A tryptophan near the end of a helix marks this site on BlaI, a transcriptional regulator from Actinomycetota. A proline-containing loop follows it, then a second helix. The binder is a 118-residue nanobody, numbered sequentially along its chain and not by an antibody scheme.

Target sequence, possibly one domain of the protein: MFGDLEQAVMDVLWASPTAMSVRDVQAALANDRELAYTTVMTVMDRLAKKGQVTRELDGRAWQYRPSRTWVQMVANEIVGILSNGTPEQARAVLEAVHERVG

Starting nanobody: EVQLVESGGGLVQPGGSLRLSCAASDYISSFNTIGWYRQAPGKGREFVAAIIQNTYLKYADSVKGRFTISRDNSKNTVYLQMNSLRAEDTAVYYCAAQKDRDPEFDYWGQGTQVTVSS

In silico complex, binder last:
Amino acid sequence: MFGDLEQAVMDVLWASPTAMSVRDVQAALANDRELAYTTVMTVMDRLAKKGQVTRELDGRAWQYRPSRTWVQMVANEIVGILSNGTPEQARAVLEAVHERVG
Amino acid sequence: EVQLVESGGGLVQPGGSLRLSCAASDYISSFNTIGWYRQAPGKGREFVAAIIQNTYLKYADSVKGRFTISRDNSKNTVYLQMNSLRAEDTAVYYCAAQKDRDPEFDYWGQGTQVTVSS
């Protein structure tokens, strides 16, 4: 999962209908967090190196977007947890989760 | 279950103004993102403006400085004030909302026509 600031950045990116620059993300976080431009840039670059976001140059600024949806990311985490068990155990867990979620 | 209804479209001369409204059947604050897209005939839908996580306002470059998105929580309504309208702003304008962290917008209005013509 993500650290606190990484999570905040990812939440902004998942909420955005379009790719966001470092300045866009900095501005979106400003209500709750006073962060230097370079701090936000460093986190976004780290997320890119981890494969959590992709980026494209649009004019003079890199534009970032999530590599996966929130649903896809959470599903990948669950699969990772279940990989230590047998396929039968994994299916049983997923059925139990389904019953609990509704 | 969620309904979005746009209004306020019409015919306007270049340089004129219109204000679009989007009435929601649920609290505006319950949406992760709510905003506006537009579509001209024969083209894909284009992002116009959105309120992200109830606080951050984002605009397409083509409308910055001319359009303002806002909301009135007491009326469950989002507005798009469109000033200095140009012929290229002619389109059907759609209200759209994302309620969960799904990247696809879950809810769309029927659209309202905006025509900018001499």

All structures and changes in binding described here are predictions, and none has been measured.

At the start, the nanobody's CDR2 lies along the target from Val12 to Asn31, and its framework residue Phe47 rests on the target's Pro17 and Thr18. CDR3 reaches the target's Asp11, Trp14, Pro17, Thr69 and Trp70. Each mutant is made from, and compared with, the best design so far, called the current lead. All mutations are in the nanobody.

## D100N

Asp100 in CDR3 makes no lasting contact with the target. Replacing it with asparagine is expected to help, and the mutant becomes the current lead. Asn100 forms no stable contact either, so the contacts do not explain the gain.

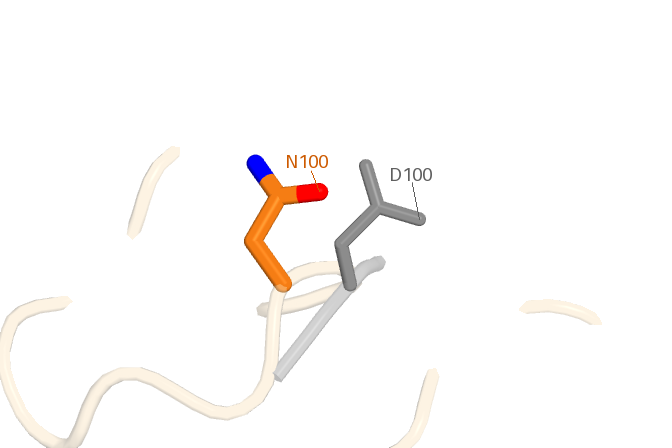
D100N, with the old side chain gray and the new one orange; target residues, blue in these close-ups, are too distant to appear here. Throughout, dashed lines are the polar contacts of just the one model drawn; only those that persist from model to model count as bonds in the text.

## Y56L+K58S

In CDR2, Tyr56 lies against the target's Met20, Asp24, Ala27 and Ala28 and hydrogen-bonds to Asp24. Lys58 forms a salt bridge with that same aspartate and a hydrogen bond to the target's Ala19 backbone. The calculation strongly disfavors this mutant and finds no reliable binding arrangement. Leucine cannot hydrogen-bond through its side chain and serine is short and uncharged, so Asp24 probably loses both partners, although either mutation could be responsible.

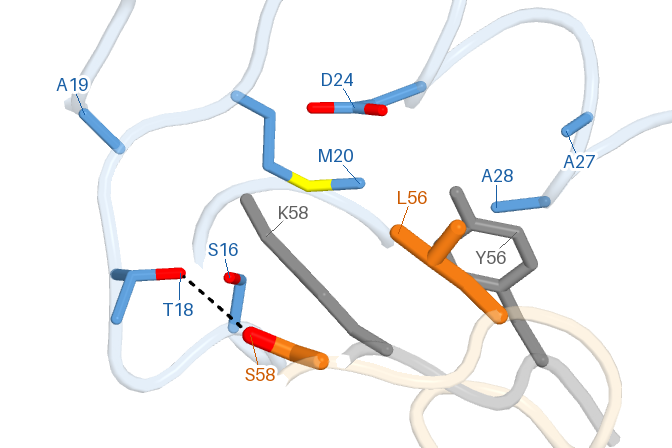
Y56L+K58S with the target's Thr18, Ala19, Met20, Asp24, Ala27 and Ala28.

## Y56I+R101W

This pair replaces Tyr56, with its packing and its bond to the target's Asp24, together with Arg101 in CDR3. The arginine forms a salt bridge with the target's Asp11 and meets Trp70 through packing and a backbone-to-backbone hydrogen bond. The mutant ranks far lower, and its placement on the target is uncertain. Each mutation removes a partner for a target aspartate, a plausible cost that cannot be divided between them.

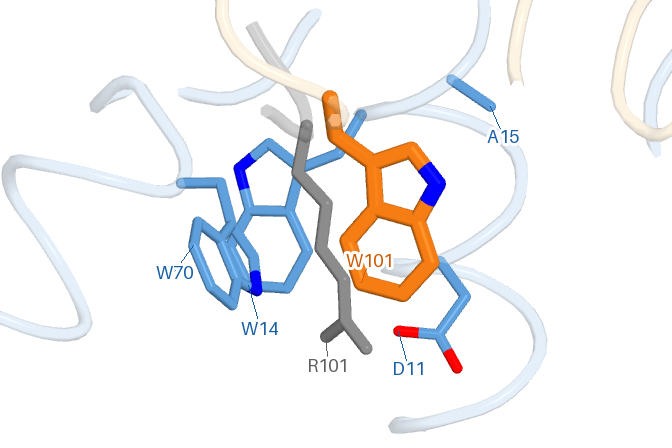
R101W with the target's Asp11, Trp14, Ala15 and Trp70.

## Q53L

Gln53 in CDR2 rests on the target's Val12 and Ala15. Leucine is predicted to be tolerated, with no real gain, so the lead keeps glutamine. Leu53 touches the same residues, suggesting that either side chain can cover this small nonpolar patch.

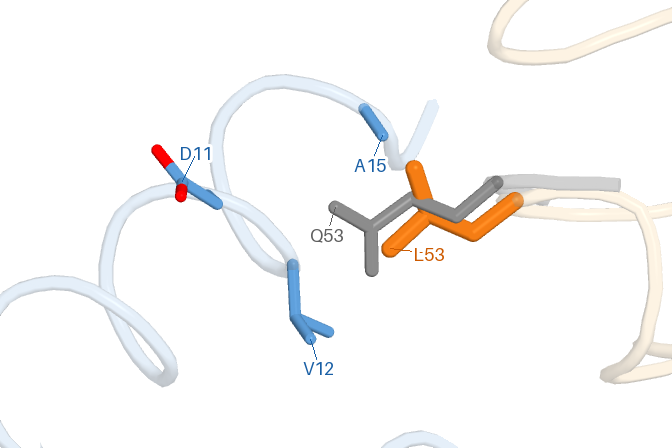
Q53L with the target's Asp11, Val12 and Ala15.

## I52Y+F105L

Ile52 in CDR2 sits against the target's Ala15, Ser16 and Pro17, and Phe105 in CDR3 also leans on Pro17. The modelled interface deteriorates sharply, leaving no dependable picture of the complex. Tyrosine may crowd the target's loop, or leucine may cover the proline less well than an aromatic ring.

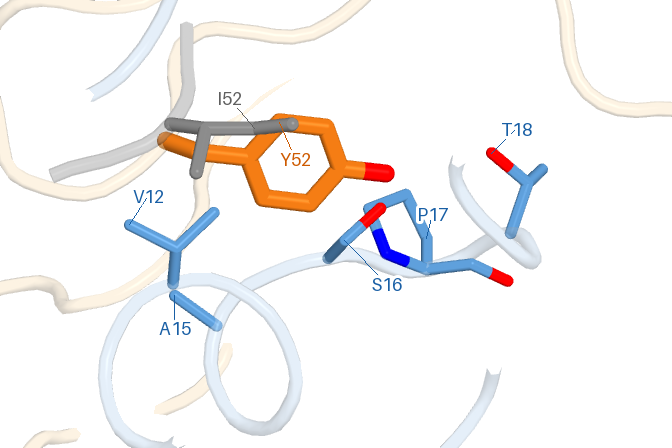
I52Y, laid onto the earlier design's pose, with the target's Val12, Ala15, Ser16, Pro17 and Thr18.

## I52F+T55Y

Here Ile52, which fits against the target's Ala15 to Pro17, changes along with Thr55, a CDR2 residue that only grazes the target's Asn31. The pair is predicted to be very damaging, and no convincing docking emerges. Both replacements are bulky rings, so lack of room at one or both positions is a reasonable guess.

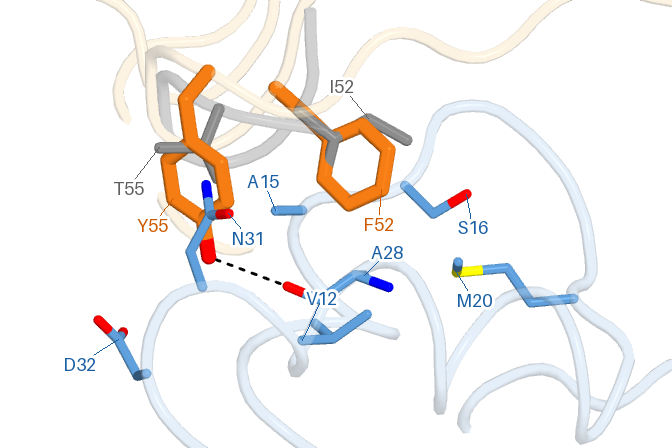
I52F+T55Y with the target's Val12, Ala15, Ser16, Met20, Ala28 and Asn31.

## N100R

Asn100 has no persistent partner on the target. Arginine in its place is expected to hurt and is not kept. Arg100 finds no partner either, while the nanobody's Gln98 loses its packing on the target's Ala15, hinting at a shift in CDR3. Neutral asparagine thus ranks above both charged residues tried here.

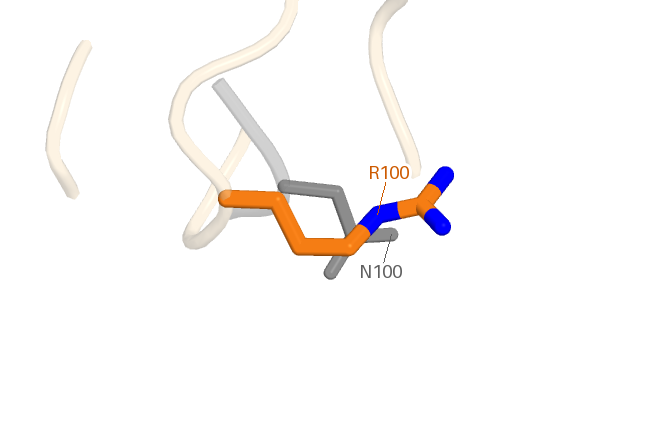
N100R, with no target residue near enough to be drawn.

## R101F

Arg101, which pairs with the target's Asp11 and holds Trp70 by packing and a backbone bond, now changes alone. Phenylalanine ranks lower than the current lead. Its ring packs against the target's Asp11, Trp14, Ala15 and Trp70, but the salt bridge and backbone bond disappear, and the nanobody's Gln98 again slips off Ala15. The broader packing apparently fails to make up for these losses.

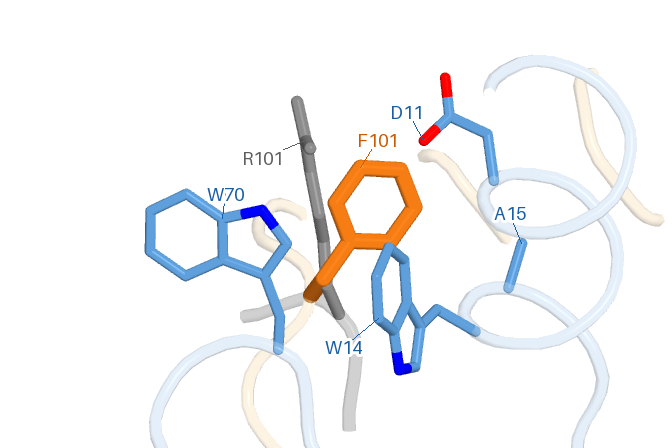
R101F with the target's Asp11, Trp14, Ala15 and Trp70.

## T55S+R101L

Thr55 brushes the target's Asn31, while Arg101 engages its Asp11 and Trp70. The calculation disfavors the combination, and the lead stands. Ser55 makes only glancing contact with the target's Ala28 and Asn31, and Leu101 lies on Trp14 and Trp70 without the salt bridge or backbone bond. The resemblance to R101F points toward position 101, though T55S may contribute.

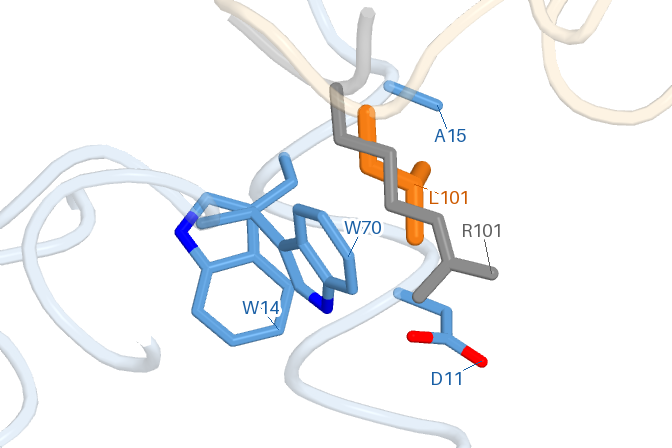
R101L with the target's Asp11, Trp14, Ala15 and Trp70.

## Q53E

Gln53 covers the target's Val12 and Ala15, and glutamate has nearly the same shape. This mutant ranks far lower. Glu53 keeps Ala15 but loses Val12, while the nanobody's Arg101 gains packing on the target's Asp11. Since leucine is tolerated, the likely problem is a negative charge beside a nonpolar patch and close to Asp11.

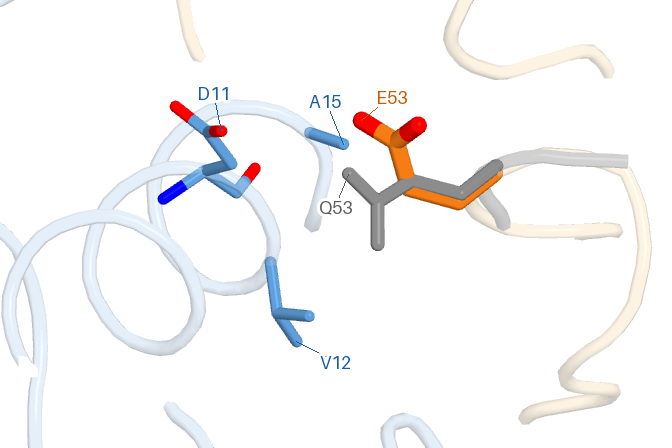
Q53E with the target's Asp11, Val12 and Ala15.

## A50N+T55Y

In the current lead, Ala50 of CDR2 touches the target's Pro17, and Thr55 just reaches its Asn31. Changing both is expected to hurt badly, and the nanobody can no longer be placed with confidence. Asparagine may be too large or polar beside the proline. T55Y also appears in an earlier strongly disfavored pair, but is never tested alone.

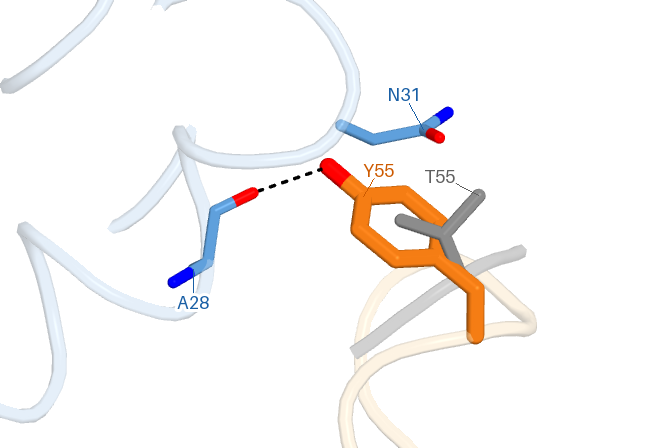
T55Y with the target's Ala28 and Asn31.

## Y56D

This mutant changes only Tyr56, which spans the target's Met20, Asp24, Ala27 and Ala28 and hydrogen-bonds to Asp24. Aspartate is predicted to be severely damaging, with no trustworthy bound model. It removes the ring and would bring a like charge toward Asp24. The leucine and isoleucine mutants, though paired with other mutations, also fit the idea that the ring and its hydroxyl matter.

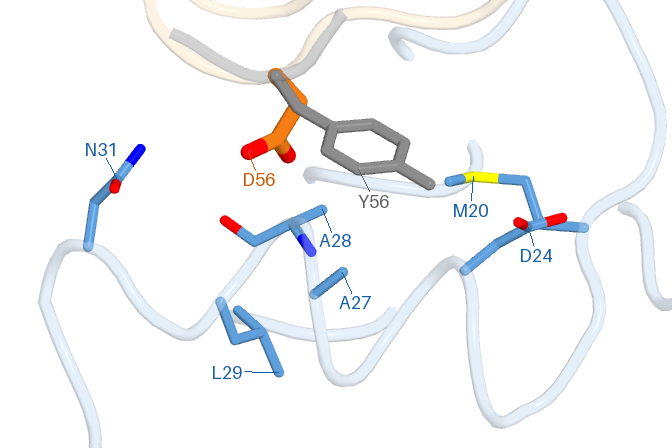
Y56D, laid onto the earlier design's pose, with the target's Met20, Asp24, Ala27, Ala28, Leu29 and Asn31.

## N32L

The nanobody's Asn32, in CDR1, makes marginal contact with the target's Ala15. With leucine the ranking is essentially unchanged, and the mutation is not carried forward. Leu32 hardly reaches Ala15 either, so its nonpolar surface probably has little to pack against.

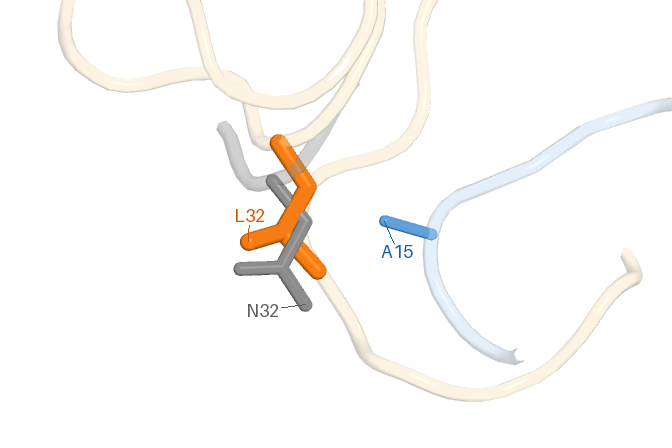
N32L with the target's Ala15.

## L57P+Q98Y

Leu57 in CDR2 has no regular contact with the target. Gln98 in CDR3 hydrogen-bonds to the target's Trp14 backbone and packs on Ala15. The modelled interface improves, and both mutations enter the current lead.

Pro57 likewise has no steady partner, while Tyr98 packs on the target's Ala15 and bonds to its backbone. The nanobody's Asn100 now lies on the target's Trp14 and Trp70, and Arg101 makes a backbone-to-backbone bond with Trp14. In exchange, Arg101 loses its Asp11 salt bridge and Trp70 packing, and the nanobody's Thr33 loses its bond to the Ala15 backbone. Tyrosine may reseat CDR3 and proline may stiffen CDR2, but their effects are not separated.

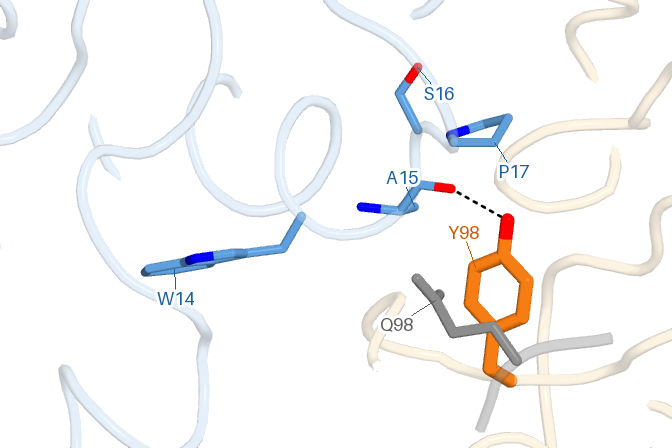
Q98Y with the target's Trp14, Ala15, Ser16 and Pro17.

## T33V

Thr33 in CDR1 now only skims the target's Ala15. Valine, which swaps its hydroxyl for a methyl, is disfavored by the calculation and is dropped. Val33 does pack on Ala15, but the nanobody's Ile52 loses that contact and Ala50 leaves the target's Pro17. The new contact seems to come at the expense of CDR2's fit.

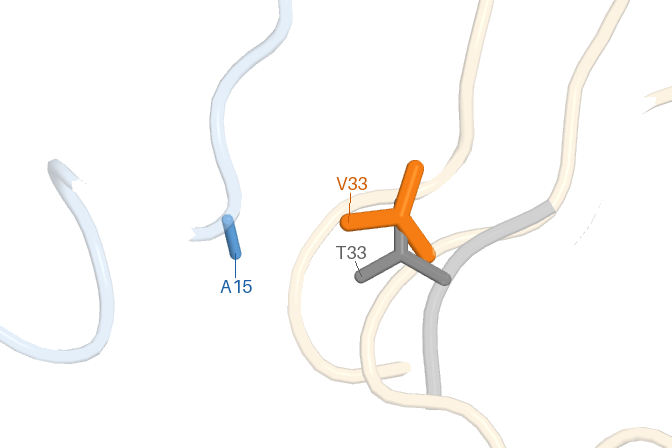
T33V with the target's Ala15.

## Q53L in the Pro57/Tyr98 background

Gln53 still sits on the target's Val12 and Ala15 in the current lead. Leucine again ranks about level and is not adopted. It preserves both contacts, so extra hydrophobicity appears to add nothing here.

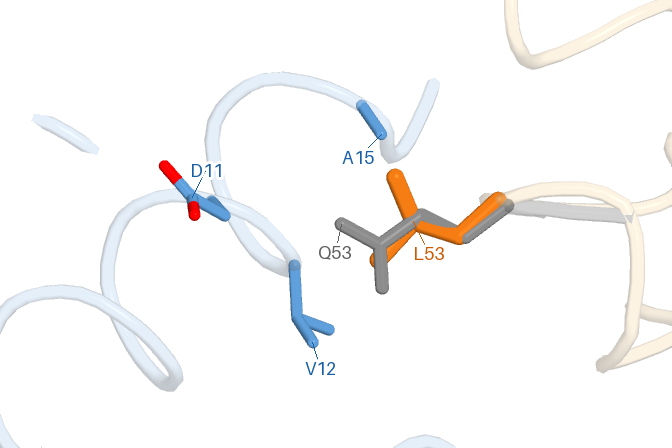
Q53L with the target's Asp11, Val12 and Ala15.

## N54K

Asn54 in CDR2 makes no sustained contact with the target. Lysine is predicted to be advantageous, and the mutant takes over as lead. Lys54 has no steady partner itself, but hydrogen bonds form elsewhere: the nanobody's Thr33 regains the target's Ala15 backbone, Gln53 reaches the Asp11 backbone, and Lys58 reaches Thr18. The effect looks indirect, perhaps a resettling of CDR2 or a longer-range attraction to the target's aspartates.

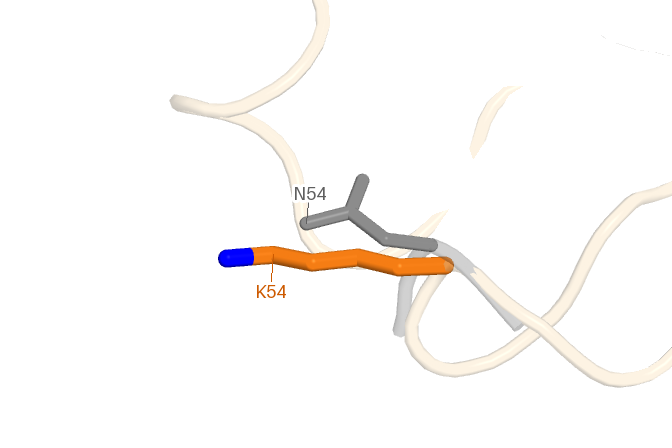
N54K, with no target residue near enough to be drawn.

## The resulting design

The best design overall carries N54K+L57P+Q98Y+D100N. It ranks far higher than the starting nanobody, and its predicted interface is moderately confident.

Final sequence: EVQLVESGGGLVQPGGSLRLSCAASDYISSFNTIGWYRQAPGKGREFVAAIIQKTYPKYADSVKGRFTISRDNSKNTVYLQMNSLRAEDTAVYYCAAYKNRDPEFDYWGQGTQVTVSS

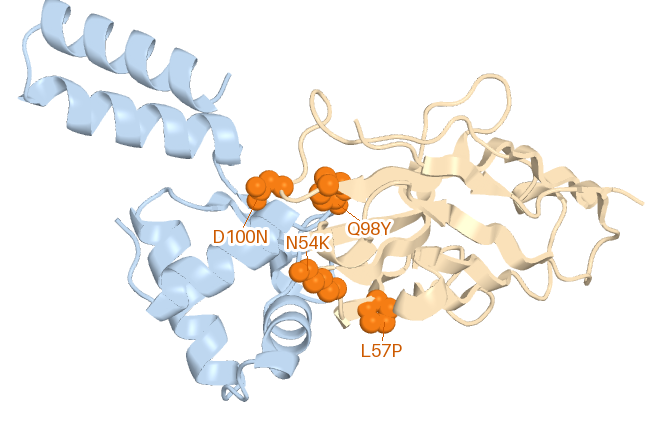
The final complex, with the target pale blue, the nanobody pale orange and the side chains that differ from the start as orange spheres.

## What this target wants

The predictions favor a binder that pairs aromatic packing with polar partners at the target's Asp24. The nanobody's Tyr56 covers the helix there and hydrogen-bonds to the aspartate. Lys58 supplies the salt bridge and bonds to the target's Thr18 and Ala19, although it is never changed alone.

Around the target's Ala15 to Pro17, the favored arrangement has a small Ala50, an aliphatic Ile52 and the framework ring of Phe47, with Thr33 bonding to the Ala15 backbone. Position 53 accepts glutamine or leucine over the target's Val12. In CDR3, Tyr98 sits on the target's Ala15, neutral Asn100 lies on Trp14 and Trp70, and Phe105 ends up on Val71. Arginine is preferred at 101, even though the final model has it on the target's Trp14 backbone and Pro17, without the Asp11 salt bridge. Positions out of direct contact also count, as Lys54 shows.

The calculations argue against acidic residues at 53 or 56, a charge at 100, valine at 33 and hydrophobic replacements at 101. Larger side chains at 50, 52 and 55 are also suspect, though that evidence comes only from paired mutations.